User: What surface does this nanobody cover on its target, a DUF1476 domain-containing protein from Rhizobiaceae?

The target is: MNSLKQRADAFESQYARQQELLFKVKARRNALVGRWAAAAMGRTDAEGYARDLASGQANEPHRLLERLRQDFEAAGVSVKDSEIEARMTELLDQATEDLYRRA

The starting nanobody is: QVQLVESGGGLVQAGGSLRLSCAASGSDFSRLIMGWYRQAPGKQRDFLAVIFRSGRTYYADSVKGRFTISRDNAKNTAYLQMNSLKVEDTAVYYCAAFSSSGDIKFYWGQGTQVTVSS

Folding the sequences together gives this model.
């Protein structure tokens, strides 16, 4: 532990790496959820839909849930909010594992 | 809010073994992804091992075959069994948790010192 500035810089660098990892996990989760949802909606543009969710502002769980609920409704497909939430949780775990598997 | 407390660190001779423990509180432990990291003086914090809710594990190449991560959900505890320790394993070892429900966030323990002497 050499200097206060060196400790502060190391801490800030570690924090930035963690935030980047969290962003990648959320984007991956949104892509996986998008593929599931597109299949459930009968969409022919599954990868495009997944990519849009992965790049969008639906990183917060409630915003992603709202987007999916609206899209299911527009597609005429009945899906409970609780099922969407369960899928989001399951696919977040898978998204996280995908990143560690590639590392 | 998750709290993590590491224990089991200390001084050990090269070739020896140590078992680290990480007691977790403040959340449903069975829903946490648990991991171990380490940080040597002047270096960045390095990933060592992770164990998922399913029990599936992944390791950094530098420790694969020597270190084993495990969990005991009944005791809300994760473990790191470290065998065949080398001087270069000397570091502060940190427990980490990743919650997949509610806020998506990393949690860190305070760290436990491991010193491997030749």
């Amino acid at each position: 532990m050499n200097s206060l500035k060196q400790r502060a810089d190391a801490f800030e660098s570690q924090y930035a790496r963690q935030q980047e990892l969290l962003f990648k996990v959320k984007a991956r989760r949104n892509a996986l959820v998008g593929r599931w949802a597109a299949a459930a909606m009968g969409r022919t543009d599954a990868e495009g839909y997944a990519r849009d969710l992965a790049s969008g502002q639906a990183n917060e769980p409630h915003r992603l849930l709202e987007r999916l609920r609206q899209d299911f409704e527009a597609a005429g497909v009945s899906v409970k909010d609780s099922e969407i939430e369960a899928r989001m949780t399951e696919l977040l775990d898978q998204a996280t594992e995908d990143l560690y598997r590639r590392a | 809010q998750v709290q993590l407390v590491e224990s089991g660190g200390g001084l050990v001779q090269a070739g020896g073994s140590l078992r680290l423990s990480c007691a977790a509180s403040g959340s449903d432990f069975s829903r946490l992804i648990m991991g171990w990291y380490r940080q040597a003086p002047g270096k960045q914090r390095d990933f060592l091992a992770v164990i998922f809710r399913s029990g599936r594990t992944y390791y950094a190449d530098s420790v694969k075959g020597r270190f084993t991560i495990s969990r005991d959900n009944a005791k809300n505890t994760a473990y790191l069994q470290m065998n065949s320790l080398k001087v270069e394993d000397t570091a502060v070892y940190y427990c980490a948790a990743f919650s997949s429900s509610g806020d998506i966030k990393f949690y860190w323990g305070q760290g436990t010192q491991v010193t491997v002497s030749s």

Model: It covers two helical stretches. With each chain numbered sequentially, CDR2 meets target D93, T96, E97, Y100 and R101, while CDR3 lies against target L21, L22, K26, L92 and T96. The framework reaches target Q14, R17, Q18 and Y100. All structures and outcomes here come from computation, with each predicted complex judged at its interface, and none is measured.

User: Taking this nanobody as the parent sequence, do the edits F52L, F98L and K105S compromise recognition?

Model: Yes, predicted recognition is severely compromised. In the parent, F52 in CDR2 rests against target T96, E97 and Y100, F98 in CDR3 touches target L22 and T96, and nearby K105 has no stable partner. The variant cannot be placed reliably. Removing two aromatic rings may leave too little packing, but no edit is isolated.

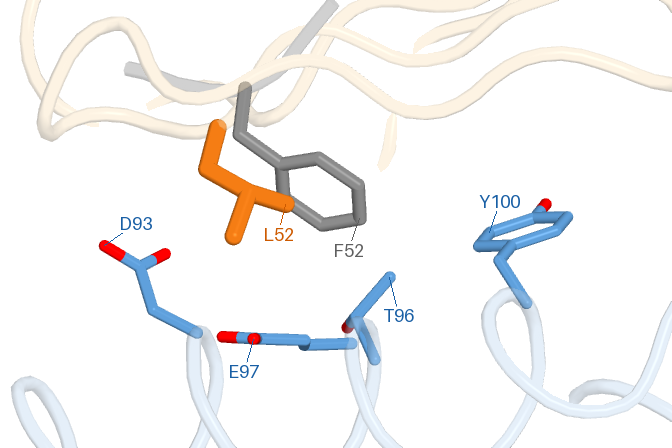
F52L is shown near target T96, E97 and Y100, with the old side chain gray, the new one orange and target residues blue. Throughout, dashed lines are the polar contacts of just the one model drawn; the text counts only contacts that most of the models share.

User: Does the I104G and F106W variant retain less affinity than the parent sequence?

Model: Yes, it is predicted to retain less. In CDR3, I104 lies against target K26 and L92, and F106 against target L21 and L22. Glycine removes a hydrophobic side chain, while tryptophan needs more room. Either could matter, though the variant's pose is too uncertain to tell.

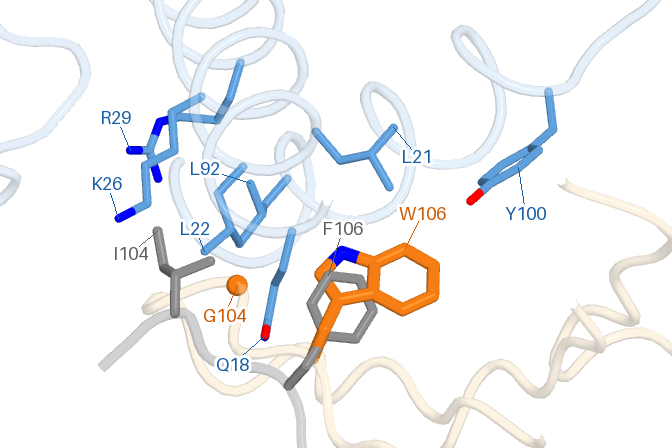
I104G and F106W are shown near target L21, L22, K26 and L92.

User: Would F52L with R56D help or hurt the interaction?

Model: Hurt, and badly, the predictions say. R56 in CDR2 forms a salt bridge with target E97, although it also sits near the positive target R101. No dependable pose emerges. Aspartate could repel E97, while leucine again removes the F52 ring.

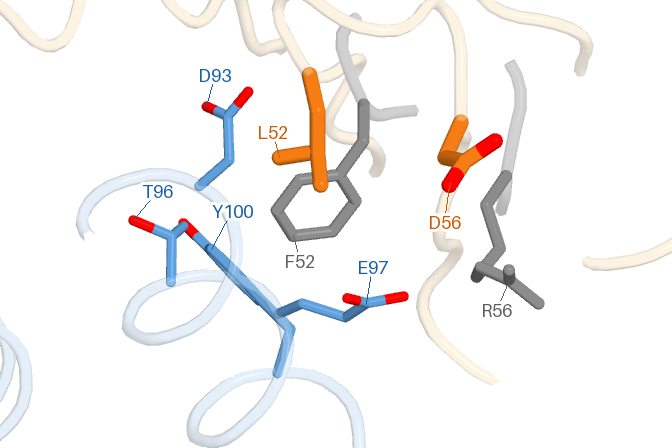
F52L and R56D are shown near target T96, E97 and Y100.

User: Would swapping the parent sequence for the F52H and R56H variant improve our hit?

Model: No, it is a large predicted setback, without a trustworthy pose. Histidine keeps a ring at 52, but a smaller, more polar one. At 56 it is mostly uncharged, so probably a poor replacement in the salt bridge to target E97.

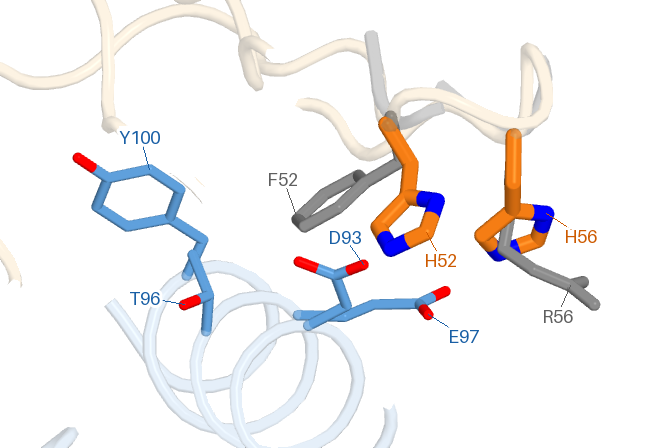
F52H and R56H are shown near target T96, E97 and Y100.

User: If the parent sequence acquires I33N and I104Y, which direction would binding move?

Model: Downward, by prediction. I33 in CDR1 touches target T96, and I104 touches target K26 and L92. The new arrangement is uncertain, but asparagine may weaken a nonpolar contact, and tyrosine may fit poorly in isoleucine's place.

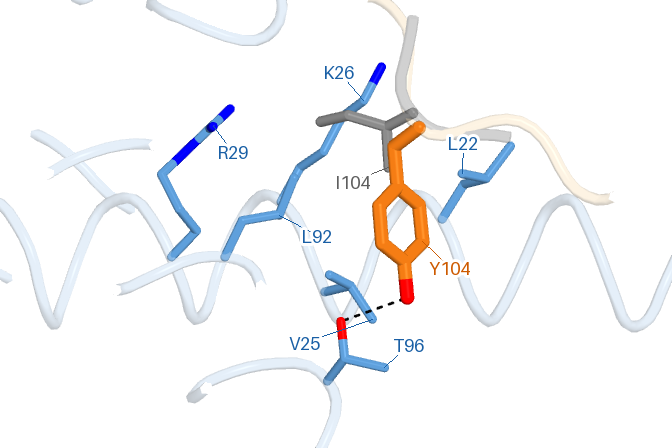
I104Y is shown near target L22, K26 and L92.

User: Do V50I, R53K and F106H compromise recognition?

Model: Yes, modelled recognition falls sharply, with no reliable placement. In CDR2, V50 touches target Y100 and R53 pairs with target D93. Isoleucine adds bulk, lysine keeps the charge with different geometry, and histidine at 106 would bring polarity to target L21 and L22. Their effects cannot be separated.

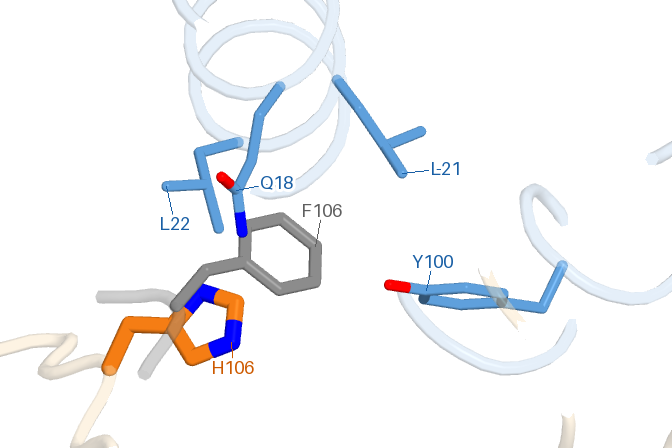
F106H is shown near target Q18, L21 and L22.

User: Does the F98L and G102T variant retain less affinity than the parent sequence?

Model: No, it is predicted to hold far more. G102 in CDR3 only grazes target P61, whereas T102 nestles against target E85 and M88 and makes a backbone hydrogen bond to target R29. L98 gives up phenylalanine's packing and just brushes target T96 and Y100.

Nanobody S101 also gains a backbone hydrogen bond to target T89, and D103 gains a salt bridge with target K26 and contact with P61. The loop seems to settle as a unit, though neither edit can take sole credit. This variant becomes the parent sequence.

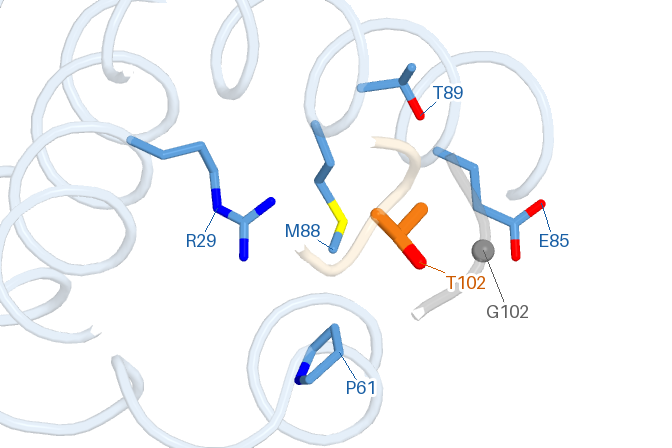
G102T is shown near target R29, E85 and M88, with the old binder laid onto the new pose.

User: Would F52R with F106Y help or hurt?

Model: Hurt, heavily, in a prediction that yields no clear pose. Arginine replaces the ring against target T96, E97 and Y100 with a flexible, charged chain. Tyrosine adds a hydroxyl where F106 now meets target Q18, L21 and L22. Both may disturb packing.

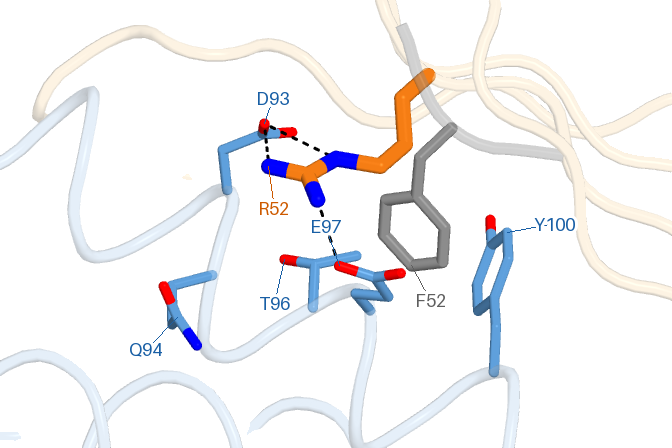
F52R is shown near target T96, E97 and Y100.

User: Would swapping the parent sequence for the S100L and K105S variant improve our hit?

Model: No, it is predicted to be a lateral change, so the parent stays. In CDR3, S100 hydrogen bonds to target D93, whereas L100 leans on target L92 and D93. Position 105 has no lasting contact either way, and T102 adds a backbone hydrogen bond to target T89. The gains and the lost bond may roughly cancel.

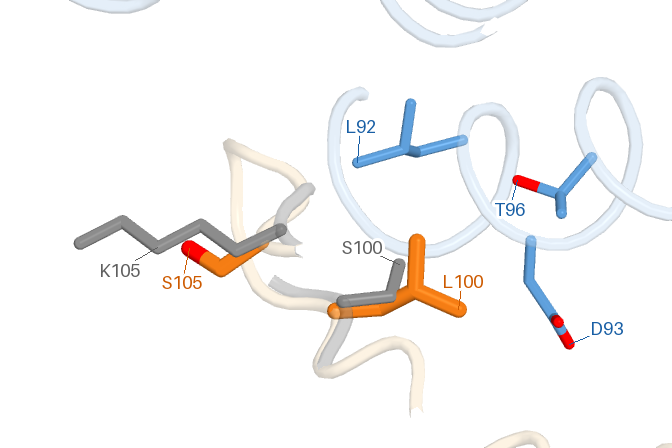
S100L and K105S are shown with target L92, D93 and T96.

User: If the parent sequence acquires S100L, D103N and K105S, which direction would binding move?

Model: Steeply downward, according to the prediction. The other two edits were neutral together, which points to D103N. Asparagine has nearly aspartate's shape but no charge, so it loses the salt bridge to target K26 and only skims P61. The backbone bonds from S101 to target T89 and from T102 to target R29 also vanish, suggesting that the charge anchors the loop.

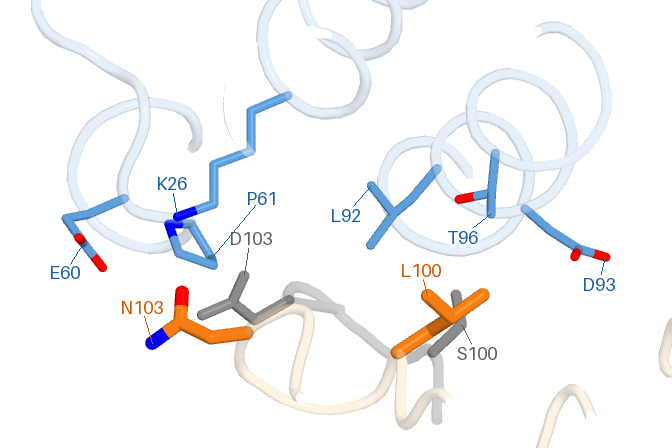
S100L and D103N are shown near target K26, P61, L92 and D93.

User: Do D28P, S100L and K105S compromise recognition?

Model: No, predicted recognition improves, and this becomes the parent sequence. L100 again trades serine's hydrogen bond for packing against target L92 and D93, and T102 again bonds to target T89. The only difference from the neutral pair is D28P in CDR1, where neither residue steadily touches the target. Proline might stiffen that loop, but the contacts do not explain the gain.

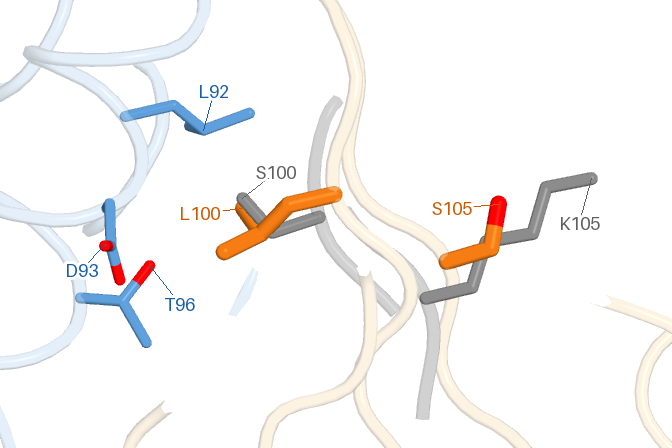
S100L and K105S are shown with target L92, D93 and T96.

User: Does the L100M and D103F variant retain less affinity than the parent sequence?

Model: Yes, much less is predicted. M100 keeps leucine's contacts with target L92 and D93, but F103 loses both target K26 and P61. R56 gains contact with target E97, yet L98 leaves target Y100, and the backbone bonds to target T89 from S101 and to R29 from T102 disappear. The missing charge is the likelier cause, as with D103N.

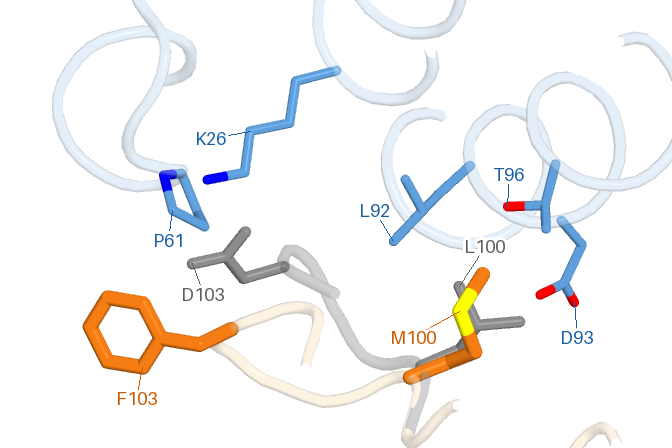
L100M and D103F are shown near target K26, P61, L92 and D93.

User: Would L98Q with T102I help or hurt?

Model: Hurt considerably, as modelled. Q98 hydrogen bonds to target Y100 in place of leucine's packing. I102 touches target P61 and M88, but loses E85 and the backbone bonds to R29 and T89. Nanobody S101 also loses target T89, and F106 loses target L21. Since backbone bonds go, the larger, nonpolar isoleucine may shift the loop, though Q98 could contribute.

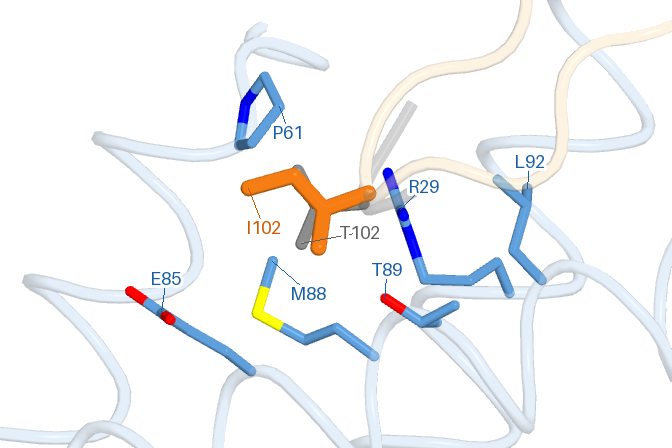
T102I is shown near target R29, P61, E85, M88 and T89.

User: Would swapping the parent sequence for the S101T and I104W variant improve our hit?

Model: No, a major setback is expected. W104 keeps isoleucine's contacts with target L22, K26 and L92 and adds V25 and R29. However, T101 loses serine's backbone bond to target T89, T102 loses its R29 bond and E85 contact, and L98 leaves target Y100. Added bulk at either position may displace CDR3, so touching more residues need not mean a better fit.

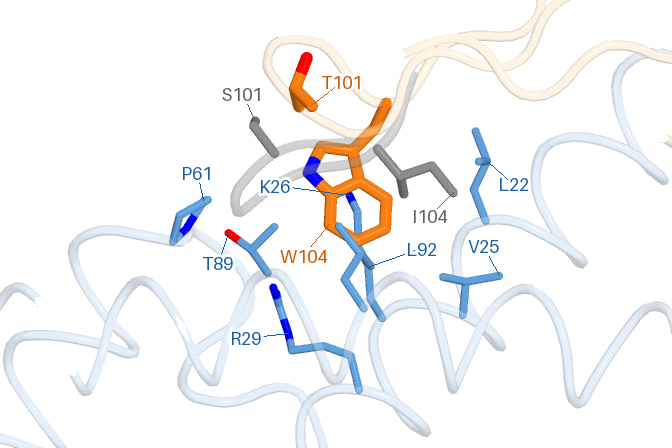
S101T and I104W are shown near target L22, V25, K26, R29, T89 and L92.

User: If the parent sequence acquires R53S and Y58F, which direction would binding move?

Model: Far downward, the predictions suggest. S53 loses the salt bridge to target D93. F58 in CDR2 still rests on target E97, Y100 and R101, but lacks the hydroxyl that bonds to E97. R56 now lies near the like-charged target R101, and CDR3 loses contacts with target E85, M88 and T89. Both edits remove polar links, so either may be responsible.

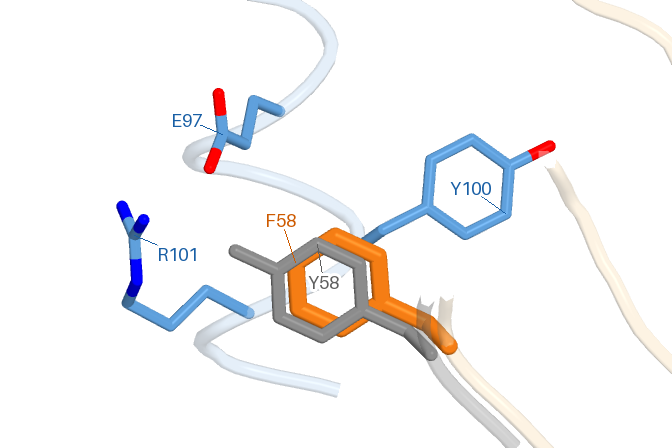
Y58F is shown near target E97, Y100 and R101.

User: Do F52A and Y58T compromise recognition?

Model: Yes, drastically in the prediction, leaving no credible pose. The two rings together cover target T96, E97, Y100 and R101. Alanine and threonine are probably too small to fill that space or preserve tyrosine's bond to E97.

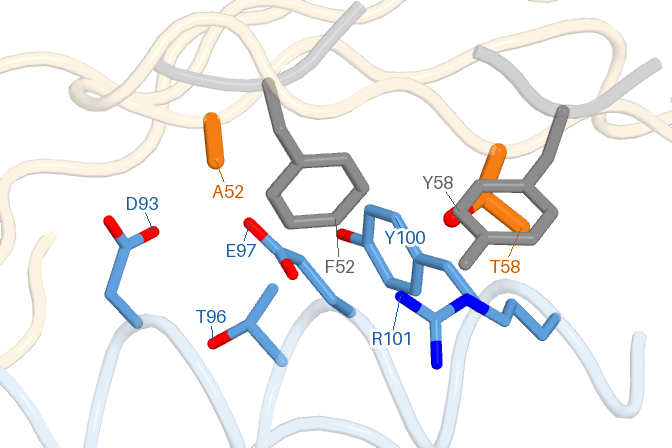
F52A and Y58T are shown near target T96, E97, Y100 and R101.

User: Does the L98D, L100S and D103L variant retain less affinity than the parent sequence?

Model: Yes, its computed affinity is far lower and its pose unresolved. Aspartate would put charge where L98 meets target Y100, serine gives up leucine's bulk beside target L92, and L103 cannot form the salt bridge to target K26. Serine at 100 was tolerated earlier, making the other two edits likelier causes.

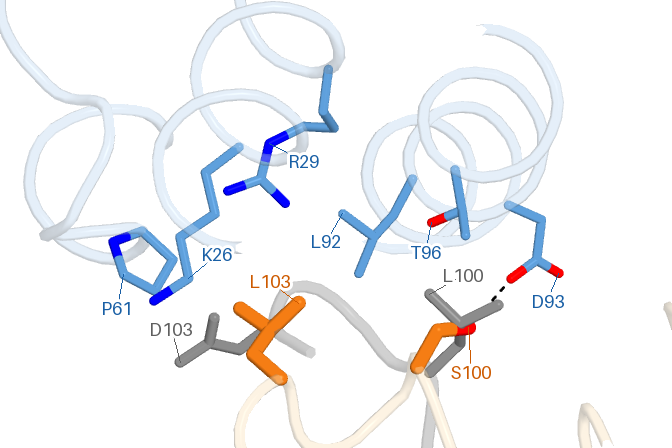
L100S and D103L are shown near target K26, P61, L92 and D93.

User: Would F52Y, L98W and S101D help or hurt?

Model: Hurt greatly, by prediction, with no convincing placement. Tyrosine adds a hydroxyl where F52 meets target T96, E97 and Y100, and tryptophan may crowd L98's spot beside Y100. Aspartate adds charge where nanobody S101 bonds to target T89. Any of them could spoil the fit.

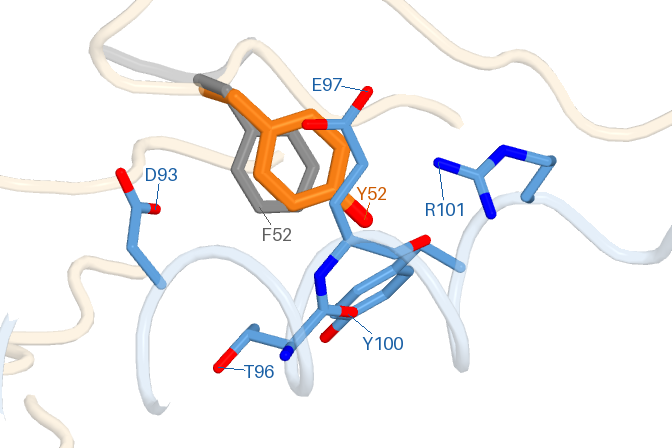
F52Y is shown near target T96, E97 and Y100, with the variant laid onto the earlier design's pose.

User: Which design comes out best overall?

Model: The one carrying D28P, F98L, S100L, G102T and K105S. It is predicted to bind far better than the start, with a confidently modelled interface.

Its sequence is: QVQLVESGGGLVQAGGSLRLSCAASGSPFSRLIMGWYRQAPGKQRDFLAVIFRSGRTYYADSVKGRFTISRDNAKNTAYLQMNSLKVEDTAVYYCAALSLSTDISFYWGQGTQVTVSS

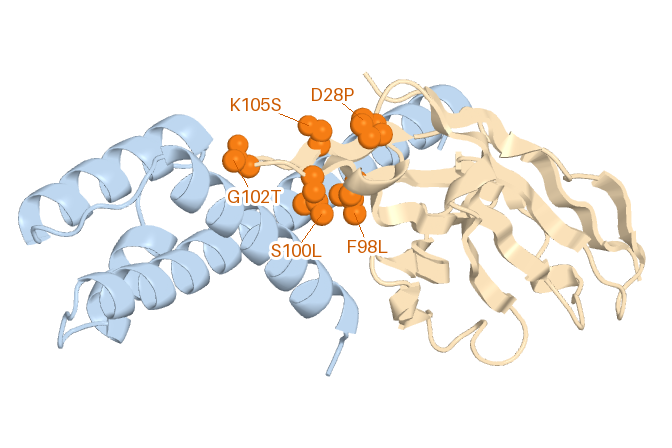
The whole final complex is shown with the target pale blue, the binder pale orange and side chains that differ from the start as orange spheres.

User: What does this target want from a binder?

Model: The predictions favor a closely fitted CDR3. The clearest need is a negative charge at binder 103, facing target K26. Beside it, small S101 and T102 make backbone bonds to target T89 and R29, while nonpolar L98, L100, I104 and F106 cover target L21, L22, L92 and Y100. In CDR2, they favor aromatic F52 and Y58 around target E97 and Y100, with tyrosine's hydroxyl bonding to E97 and positive R53 pairing with target D93. Proline at 28 helps without a steady contact.

They argue against neutralizing D103, enlarging binder residues 101, 102 or 104, replacing F52 or F106, and removing CDR2's polar links. Apart from D103, those warnings rest on combined edits, so each is less certain for a single position.